# Mutations of a minibinder against a pyridoxamine 5'-phosphate oxidase domain protein

The target is a pyridoxamine 5'-phosphate oxidase N-terminal domain-containing protein from Eubacteriales.

Target sequence: MEKIIKFLKDNPTFYFATIEGDEPKIRPLGFFMEYNGRLYFGIGKHKKSYKQITENPNVEICTANDEGQWIRISGVVEFDNSEETMAKAFETMPMLKNIYNNKSGLTLGNFYLKNGIAEIMDMKGNFEKITF

Starting binder sequence: GEEEEDRMIAEFFARFTVPQLLLFFVALFQLDKPLSPGQEEAIARQIRIMKEAGPEGEEGRRTRREALGKLLDLMHEAQ

Folding the sequences together gives this model.
């Protein structure tokens, strides 16, 4: 888990893939956190991607760093919209409070990945697989 | 508190370049379309103010708070 978190922290964004019917969809996201030994993300409940992961929870993340390495993370979405998780999200990334609040009317949907697999690779043939 | 949140935000802005932070805000707001050149320039200006706000203390915190407010308003308008 620590290597996954470090990789994501060293890059401000990552690309989040979802499924719509039988078609892949992808967009950049910027929020993640480690909480209770789990890897969490957040998507606004009003977004098409939120509906997509509700209907098909299989997802994948990819990002690369400046050192010629990249990570792929796959897993199954498990929603967790508890008040405790929301509080932790706002503590971790305070700017989320400026987006998701009563004034905007927008609500953040939090989730973690089950059956997680992370693969870290580089251009020299090095490979590491982490299950979580 | 407010001082801890300001410090976390200031450190985040210090770690990344202006282009990285532009993409970060697009990603954080989950925008469906690109920023216009005018929007991009206006947001980048606030990012630079955030990164260049001077000393720790009340004046620096005030400058960052005002710049962040304008940045978030611009992002909200782009949504």
């Amino acid at each position: 888990m620590e290597k996954i978190i470090k990789f994501l922290k060293d890059n401000p964004t990552f690309y989040f893939a979802t499924i719509e019917g039988d078609e892949p969809k992808i967009r950049p996201l910027g929020f993640f956190m480690e909480y209770n030994g789990r890897l969490y993300f957040g998507i606004g409940k009003h977004k098409k991607s939120y509906k997509q992961i509700t209907e098909n929870p299989n997802v994948e993340i990819c990002t690369a760093n400046d050192e010629g390495q990249w990570i792929r993370i796959s897993g199954v979405v498990e929603f967790d919209n508890s008040e405790e998780t929301m509080a932790k999200a706002f503590e971790t990334m305070p700017m989320l409070k400026n987006i998701y609040n009563n004034k905007s009317g927008l609500t953040l949907g939090n989730f973690y990945l089950k059956n997680g697999i992370a693969e870290i690779m580089d251009m020299k043939g090095n490979f590491e697989k982490i299950t979580f | 508190g407010e001082e801890e949140e300001d410090r976390m935000i200031a450190e985040f802005f210090a770690r990344f370049t202006v282009p990285q932070l532009l993409l970060f805000f697009v990603a954080l707001f989950q925008l469906d379309k690109p920023l216009s050149p005018g929007q991009e320039e206006a947001i980048a200006r606030q990012i630079r103010i955030m990164k260049e706000a001077g000393p720790e203390g009340e004046e620096g915190r005030r400058t960052r708070r005002e710049a962040l407010g304008k940045l978030l308003d611009l992002m909200h308008e782009a949504q």

All structures and binding effects described here are computed rather than measured.

## 1. I9Y

Binder Ile9, in helix 1, rests against target Met95. With I9Y, the design is predicted to bind about as tightly as the starting sequence, which remains the incumbent. Tyrosine also meets Met95, and its extra bulk apparently offers no net advantage.

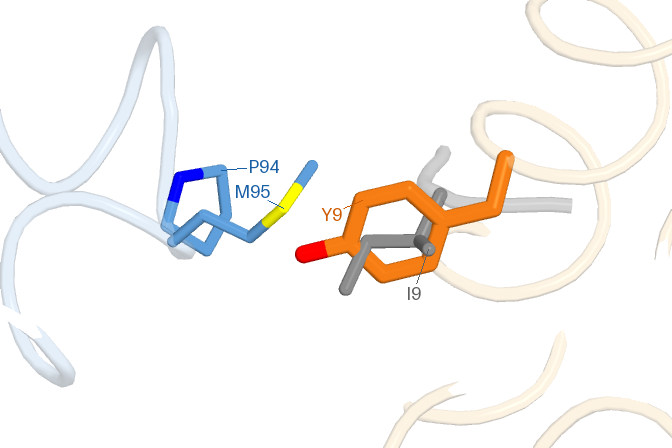
I9Y, with the old side chain in gray, the new in orange, and target Pro94 and Met95 in blue. Dashes in these pictures mark polar contacts in a single prediction; the text goes by what most predictions agree on, which may be fewer bonds.

## 2. L28I

Binder Leu28, in helix 2, contacts target Leu96 and Ile99. With L28I, predicted binding holds steady, and the incumbent stays. Isoleucine keeps target Ile99 and trades Leu96 for Gly30, suggesting that either aliphatic shape fits.

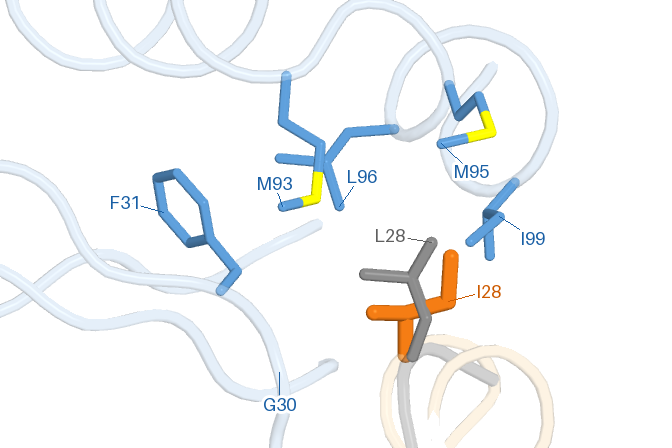
L28I among target Gly30, Leu96 and Ile99.

## 3. Q20L

Binder Gln20, in helix 2, lies against target Pro12. The Q20L mutation compromises predicted affinity. Leucine still reaches Pro12, but binder Glu5 loses its salt bridge to target Lys97, and binder Arg15 its hydrogen bond to target Lys9, so the cost may be indirect.

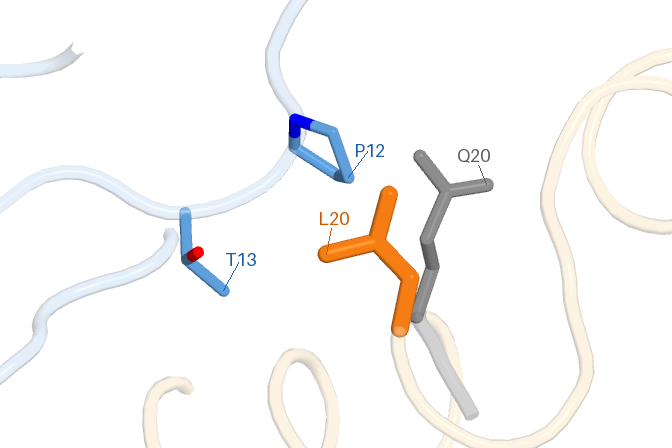
Q20L beside target Pro12 and Thr13.

## 4. F24T

Binder Phe24, in helix 2, spans target Pro12, Gly30, Met93 and Met95. The F24T design is predicted to bind more loosely. Threonine only grazes target Pro12 and Thr13, and is probably too small to cover this largely nonpolar patch.

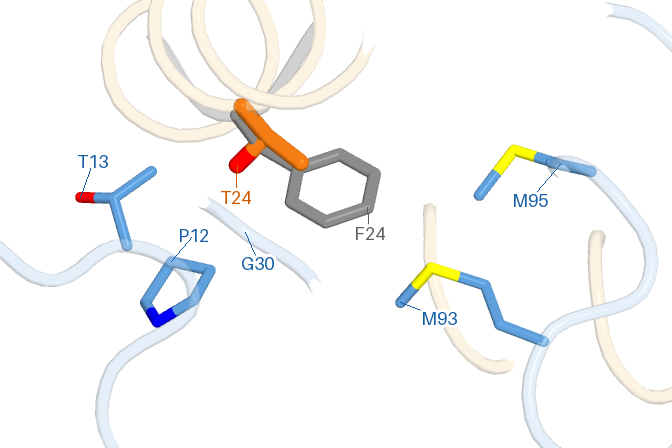
F24T with target Pro12, Thr13, Gly30, Met93 and Met95.

## 5. F24L

F24L replaces the same binder ring with an aliphatic side chain. With this mutation, modelled binding weakens. Leucine touches target Thr13 and Gly30 but neither methionine, which suggests that hydrophobicity without the ring's reach is insufficient.

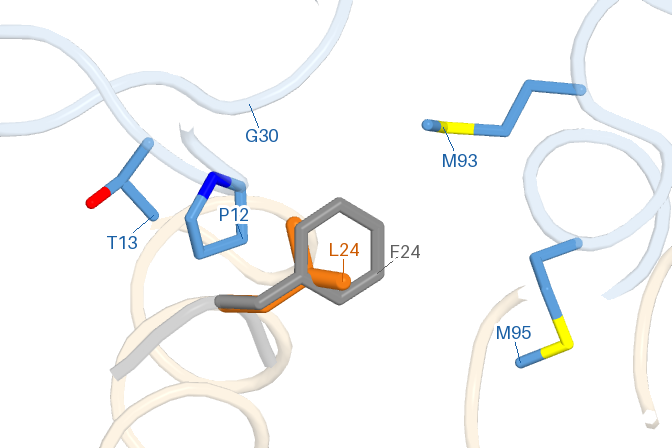
F24L facing target Thr13, Gly30, Met93 and Met95.

## 6. F12V

Binder Phe12, in helix 1, only brushes target Pro12. The F12V mutation lowers computed affinity. Valine has no lasting target contact, and binder Arg15 loses its hydrogen bond to target Lys9. The ring may help position its neighbours.

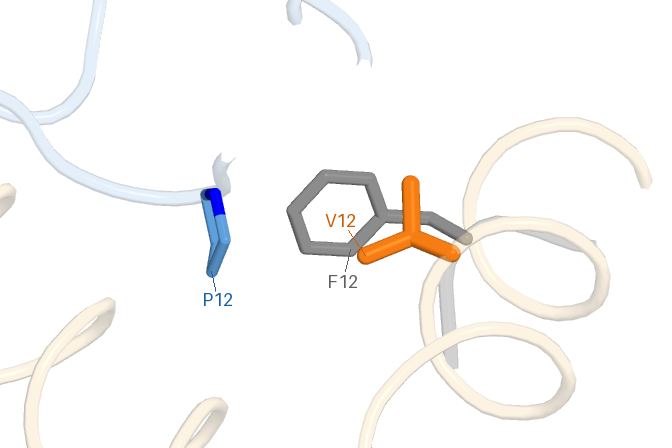
F12V near target Pro12.

## 7. Q30W

Binder Gln30, in the loop after helix 2, contacts target Leu29, Ile43 and Lys47. It hydrogen-bonds to the target's Gly42 backbone and, through its own backbone, to Lys47. The Q30W design is predicted to bind far more loosely. Tryptophan merely leans on Lys47, and binder Asp32 loses its salt bridge to that lysine. The bulky indole seems unable to reproduce the polar fit of glutamine.

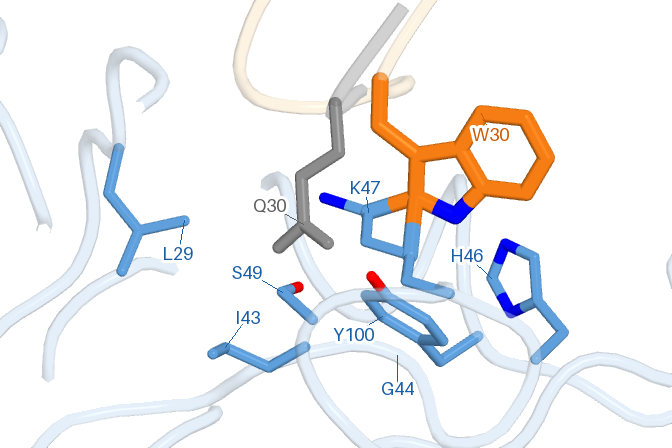
Q30W with target Leu29, Ile43 and Lys47.

## 8. L72V

Binder Leu72, in helix 4, touches target Asn98. With L72V, predicted binding improves, and this design becomes the incumbent. Valine keeps that contact, while binder Leu28 gains target Met93 and binder Leu68 gains target Met95. A smaller side chain may let the helices settle closer, although binder Gln30 loses its bond to target Gly42.

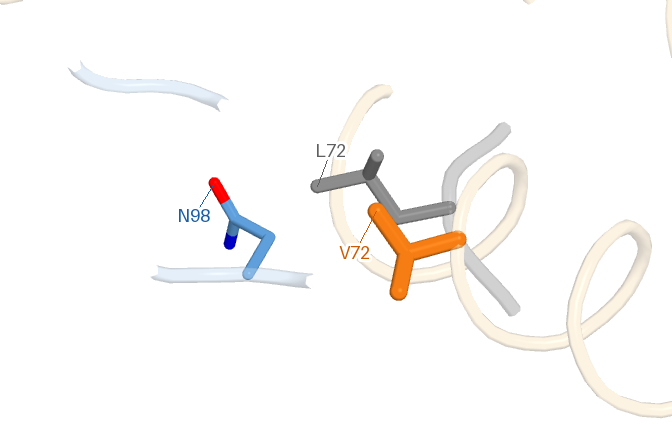
L72V beside target Asn98.

## 9. M8H+Q30W+L68Y

Binder Met8, in helix 1, contacts target Pro94; binder Gln30 meets target Leu29, Ile43 and Lys47; and binder Leu68, in helix 4, touches target Met95. M8H+Q30W+L68Y compromises predicted affinity. Histidine adds a hydrogen bond to the target's Thr92 backbone and tyrosine to its Asn98, but tryptophan only rests on target His46 and Lys47. Design 7 makes Q30W the likeliest liability.

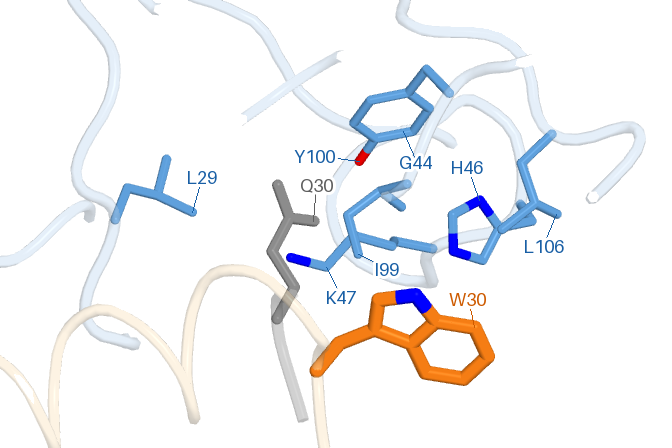
Q30W near target Leu29, His46 and Lys47.

## 10. H76I

In the incumbent, binder His76 of helix 4 hydrogen-bonds to the backbone of target Asn98. The H76I design is expected to bind more loosely. Isoleucine makes no persistent target contact, and its lack of a polar group probably explains the loss.

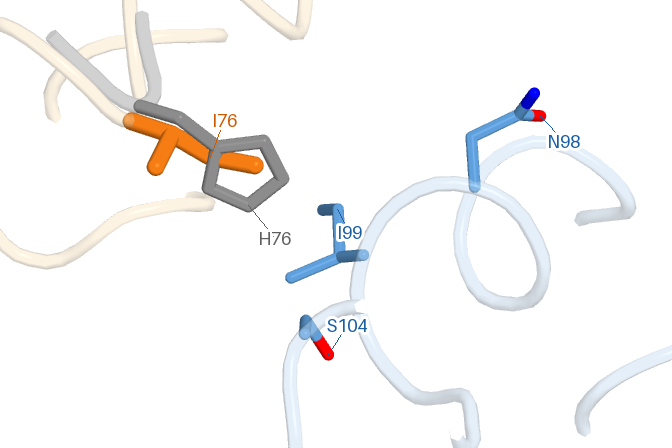
H76I with target Asn98, Ile99 and Ser104.

## 11. M8E+Q30N+H76Q

Binder Met8 touches target Pro94, binder Gln30 reaches target Leu29, Ile43 and Lys47, and binder His76 bonds to target Asn98. With M8E+Q30N+H76Q, predicted binding weakens sharply. Glutamate disengages, asparagine retains only Lys47, and glutamine skims target Ile99 and Ser104. These separate losses may add up, but their shares are unresolved.

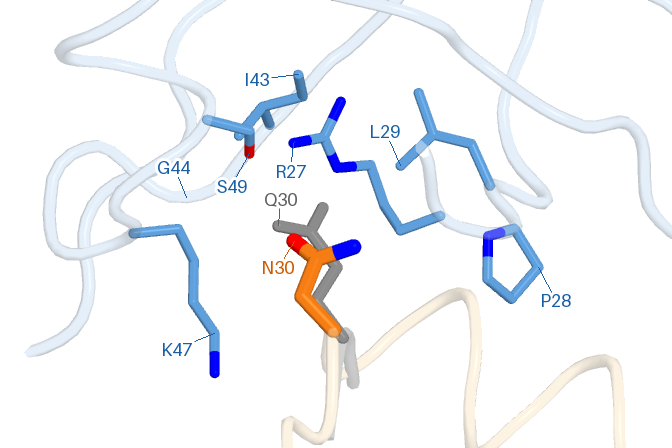
Q30N among target Leu29, Ile43 and Lys47.

## 12. F24Y+F29W+D32A

Binder Phe24 covers the target's methionine patch, binder Phe29 in helix 2 touches target Ile99, and binder Asp32 in the following loop pairs with target Lys47. F24Y+F29W+D32A severely compromises modelled affinity. Tryptophan adds target Met95, but tyrosine loses Met93 and Met95, and alanine removes the salt bridge. Either loss could matter, and no mutation is isolated.

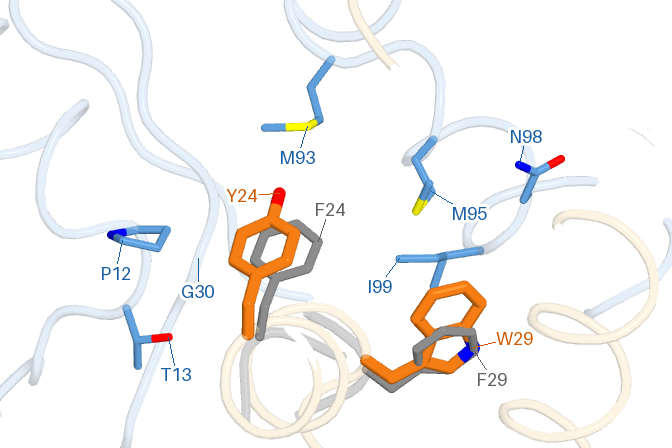
F24Y+F29W with target Pro12, Gly30, Met93, Met95 and Ile99.

## 13. L68Y

Binder Leu68 sits against target Met95. With L68Y alone, the design is predicted to bind more tightly and becomes the incumbent. Tyrosine keeps Met95 while touching and hydrogen-bonding to target Asn98, so a ring with a polar tip seems to suit this mixed surface. The accompanying mutations probably mask this benefit in design 9.

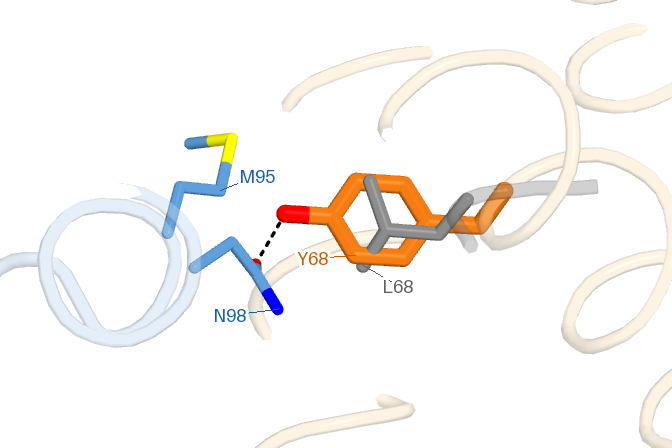
L68Y beside target Met95 and Asn98.

## 14. P37A

Binder Pro37, in helix 3, has no stable target contact. With P37A, computed binding holds steady, and the incumbent is retained. Alanine likewise stays clear of the target, which probably explains the indifference.

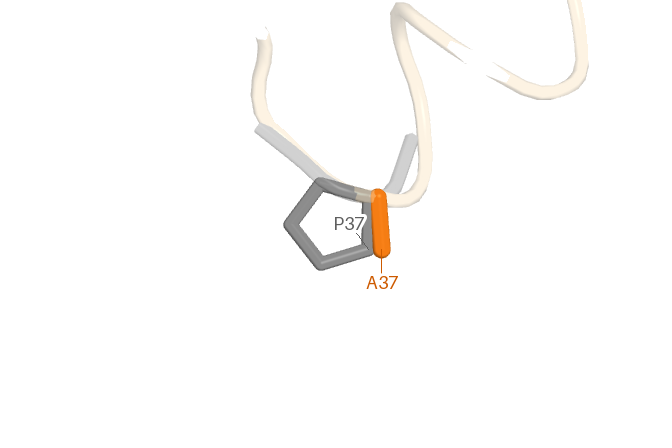
P37A, with no target residue close enough to be drawn.

## 15. Q30N

Binder Gln30 now contacts target Leu29 and Lys47 and hydrogen-bonds to the target's Gly44 backbone. The Q30N mutation reduces predicted affinity. Asparagine keeps its contact and backbone bond with Lys47 but loses Leu29 and Gly44. Shorter by a methylene, it apparently cannot carry the amide far enough.

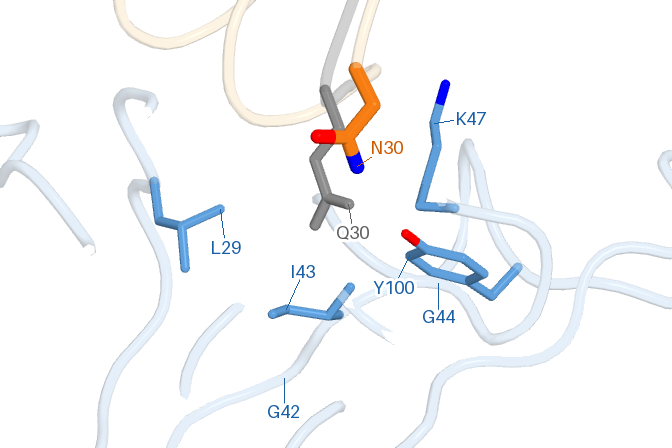
Q30N with target Leu29, Gly44 and Lys47.

## 16. F16V

Binder Phe16, in the loop between helices 1 and 2, lies on target Pro12. The F16V design is predicted to bind much more loosely. Valine loses that contact, and neighbouring binder Arg15 releases target Lys9 and Asp10. The ring on proline may anchor this whole edge.

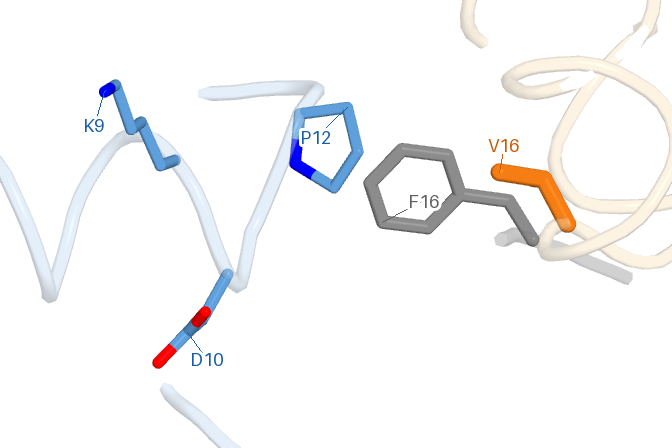
F16V near target Lys9, Asp10 and Pro12.

## 17. M8I+F16N+Q30L

Binder Met8 and Phe16 touch target Pro94 and Pro12, respectively, while binder Gln30 bonds to target Gly44 and Lys47. With M8I+F16N+Q30L, modelled binding weakens greatly. The proline contacts persist, but leucine only touches Lys47, and binder Arg15 again loses its partners. Lost polar interactions are a plausible cause, though no single mutation can be blamed.

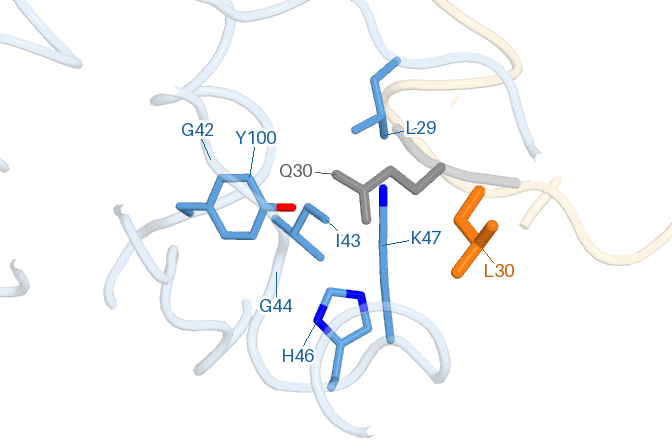
Q30L among target Leu29, Gly44 and Lys47.

## 18. E5D+R15M+Q30I

In helix 1, binder Glu5 engages target Pro94 and Lys97, and binder Arg15 engages target Lys9 and Asp10; binder Gln30 bonds to target Gly44 and Lys47. E5D+R15M+Q30I severely compromises predicted affinity. Aspartate preserves its contacts, whereas methionine disengages and isoleucine scarcely reaches Lys47. The latter mutations therefore look more costly, but their effects are not separated.

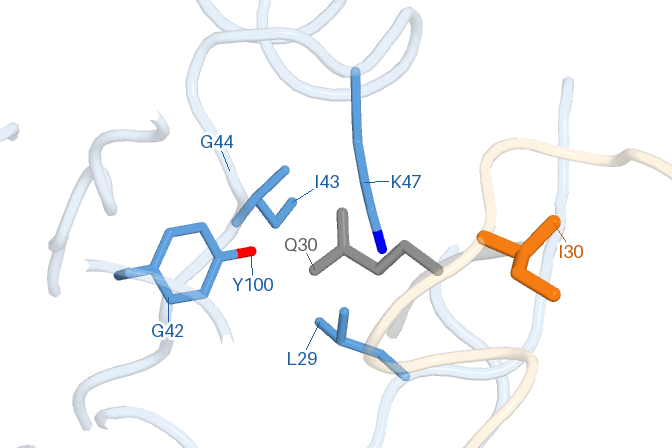
Q30I with target Leu29, Gly44 and Lys47.

## 19. G1S+L23R+F25L

The binder's N-terminal Gly1 makes no lasting target contact. In helix 2, binder Leu23 touches target Thr13 and Pro28, and binder Phe25 touches target Met95. The G1S+L23R+F25L design is predicted to bind more tightly and becomes the incumbent. Serine stays free, while arginine and leucine only graze Thr13 and Met95, respectively. Elsewhere, binder Phe13 gains target Met95, binder Leu28 gains target Phe31, and the backbone of binder Phe24 hydrogen-bonds to target Thr13. The gain may reflect reseating of the binder, with no mutation individually credited.

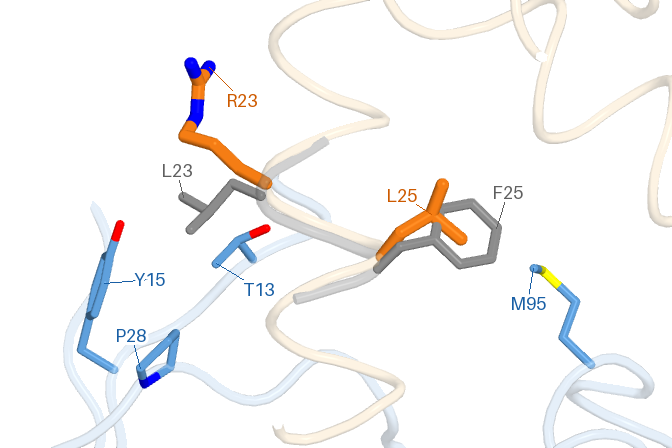
L23R+F25L near target Thr13, Pro28 and Met95.

## What the target favors

The best design overall carries G1S+L23R+F25L+L68Y+L72V. It is predicted to bind far better than the starting binder, with a confidently modelled interface.

Final binder sequence: SEEEEDRMIAEFFARFTVPQLLRFLVALFQLDKPLSPGQEEAIARQIRIMKEAGPEGEEGRRTRREAYGKLVDLMHEAQ

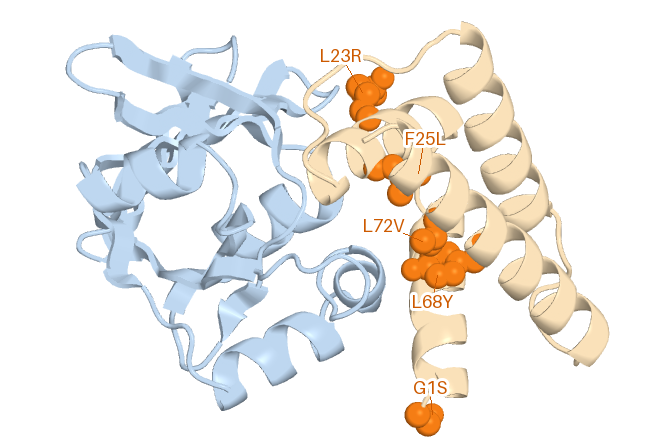
The final complex, with the target in pale blue, the binder in pale orange and the mutated side chains as orange spheres.

The predictions favor a nonpolar centre, with binder Phe24 over target Pro12, Gly30 and Met93, and leucine or isoleucine at binder position 28 beside target Ile99. Binder Phe16 appears to secure one edge at target Pro12. In helix 4, they favor binder Tyr68, the compact Val72 and the hydrogen-bonding His76 around target Asn98.

At binder position 30, they favor glutamine, whose amide reaches the target backbone; every design replacing it fares worse. Salt bridges from binder Glu5, Arg15 and Asp32 to target Lys97, Asp10 and Lys47, respectively, persist in the final model, though none is tested by a lone mutation. The predictions argue against shortening or enlarging binder Gln30, replacing binder Phe12, Phe16 or Phe24 with smaller side chains, and placing aliphatic residues at binder positions 20 and 76.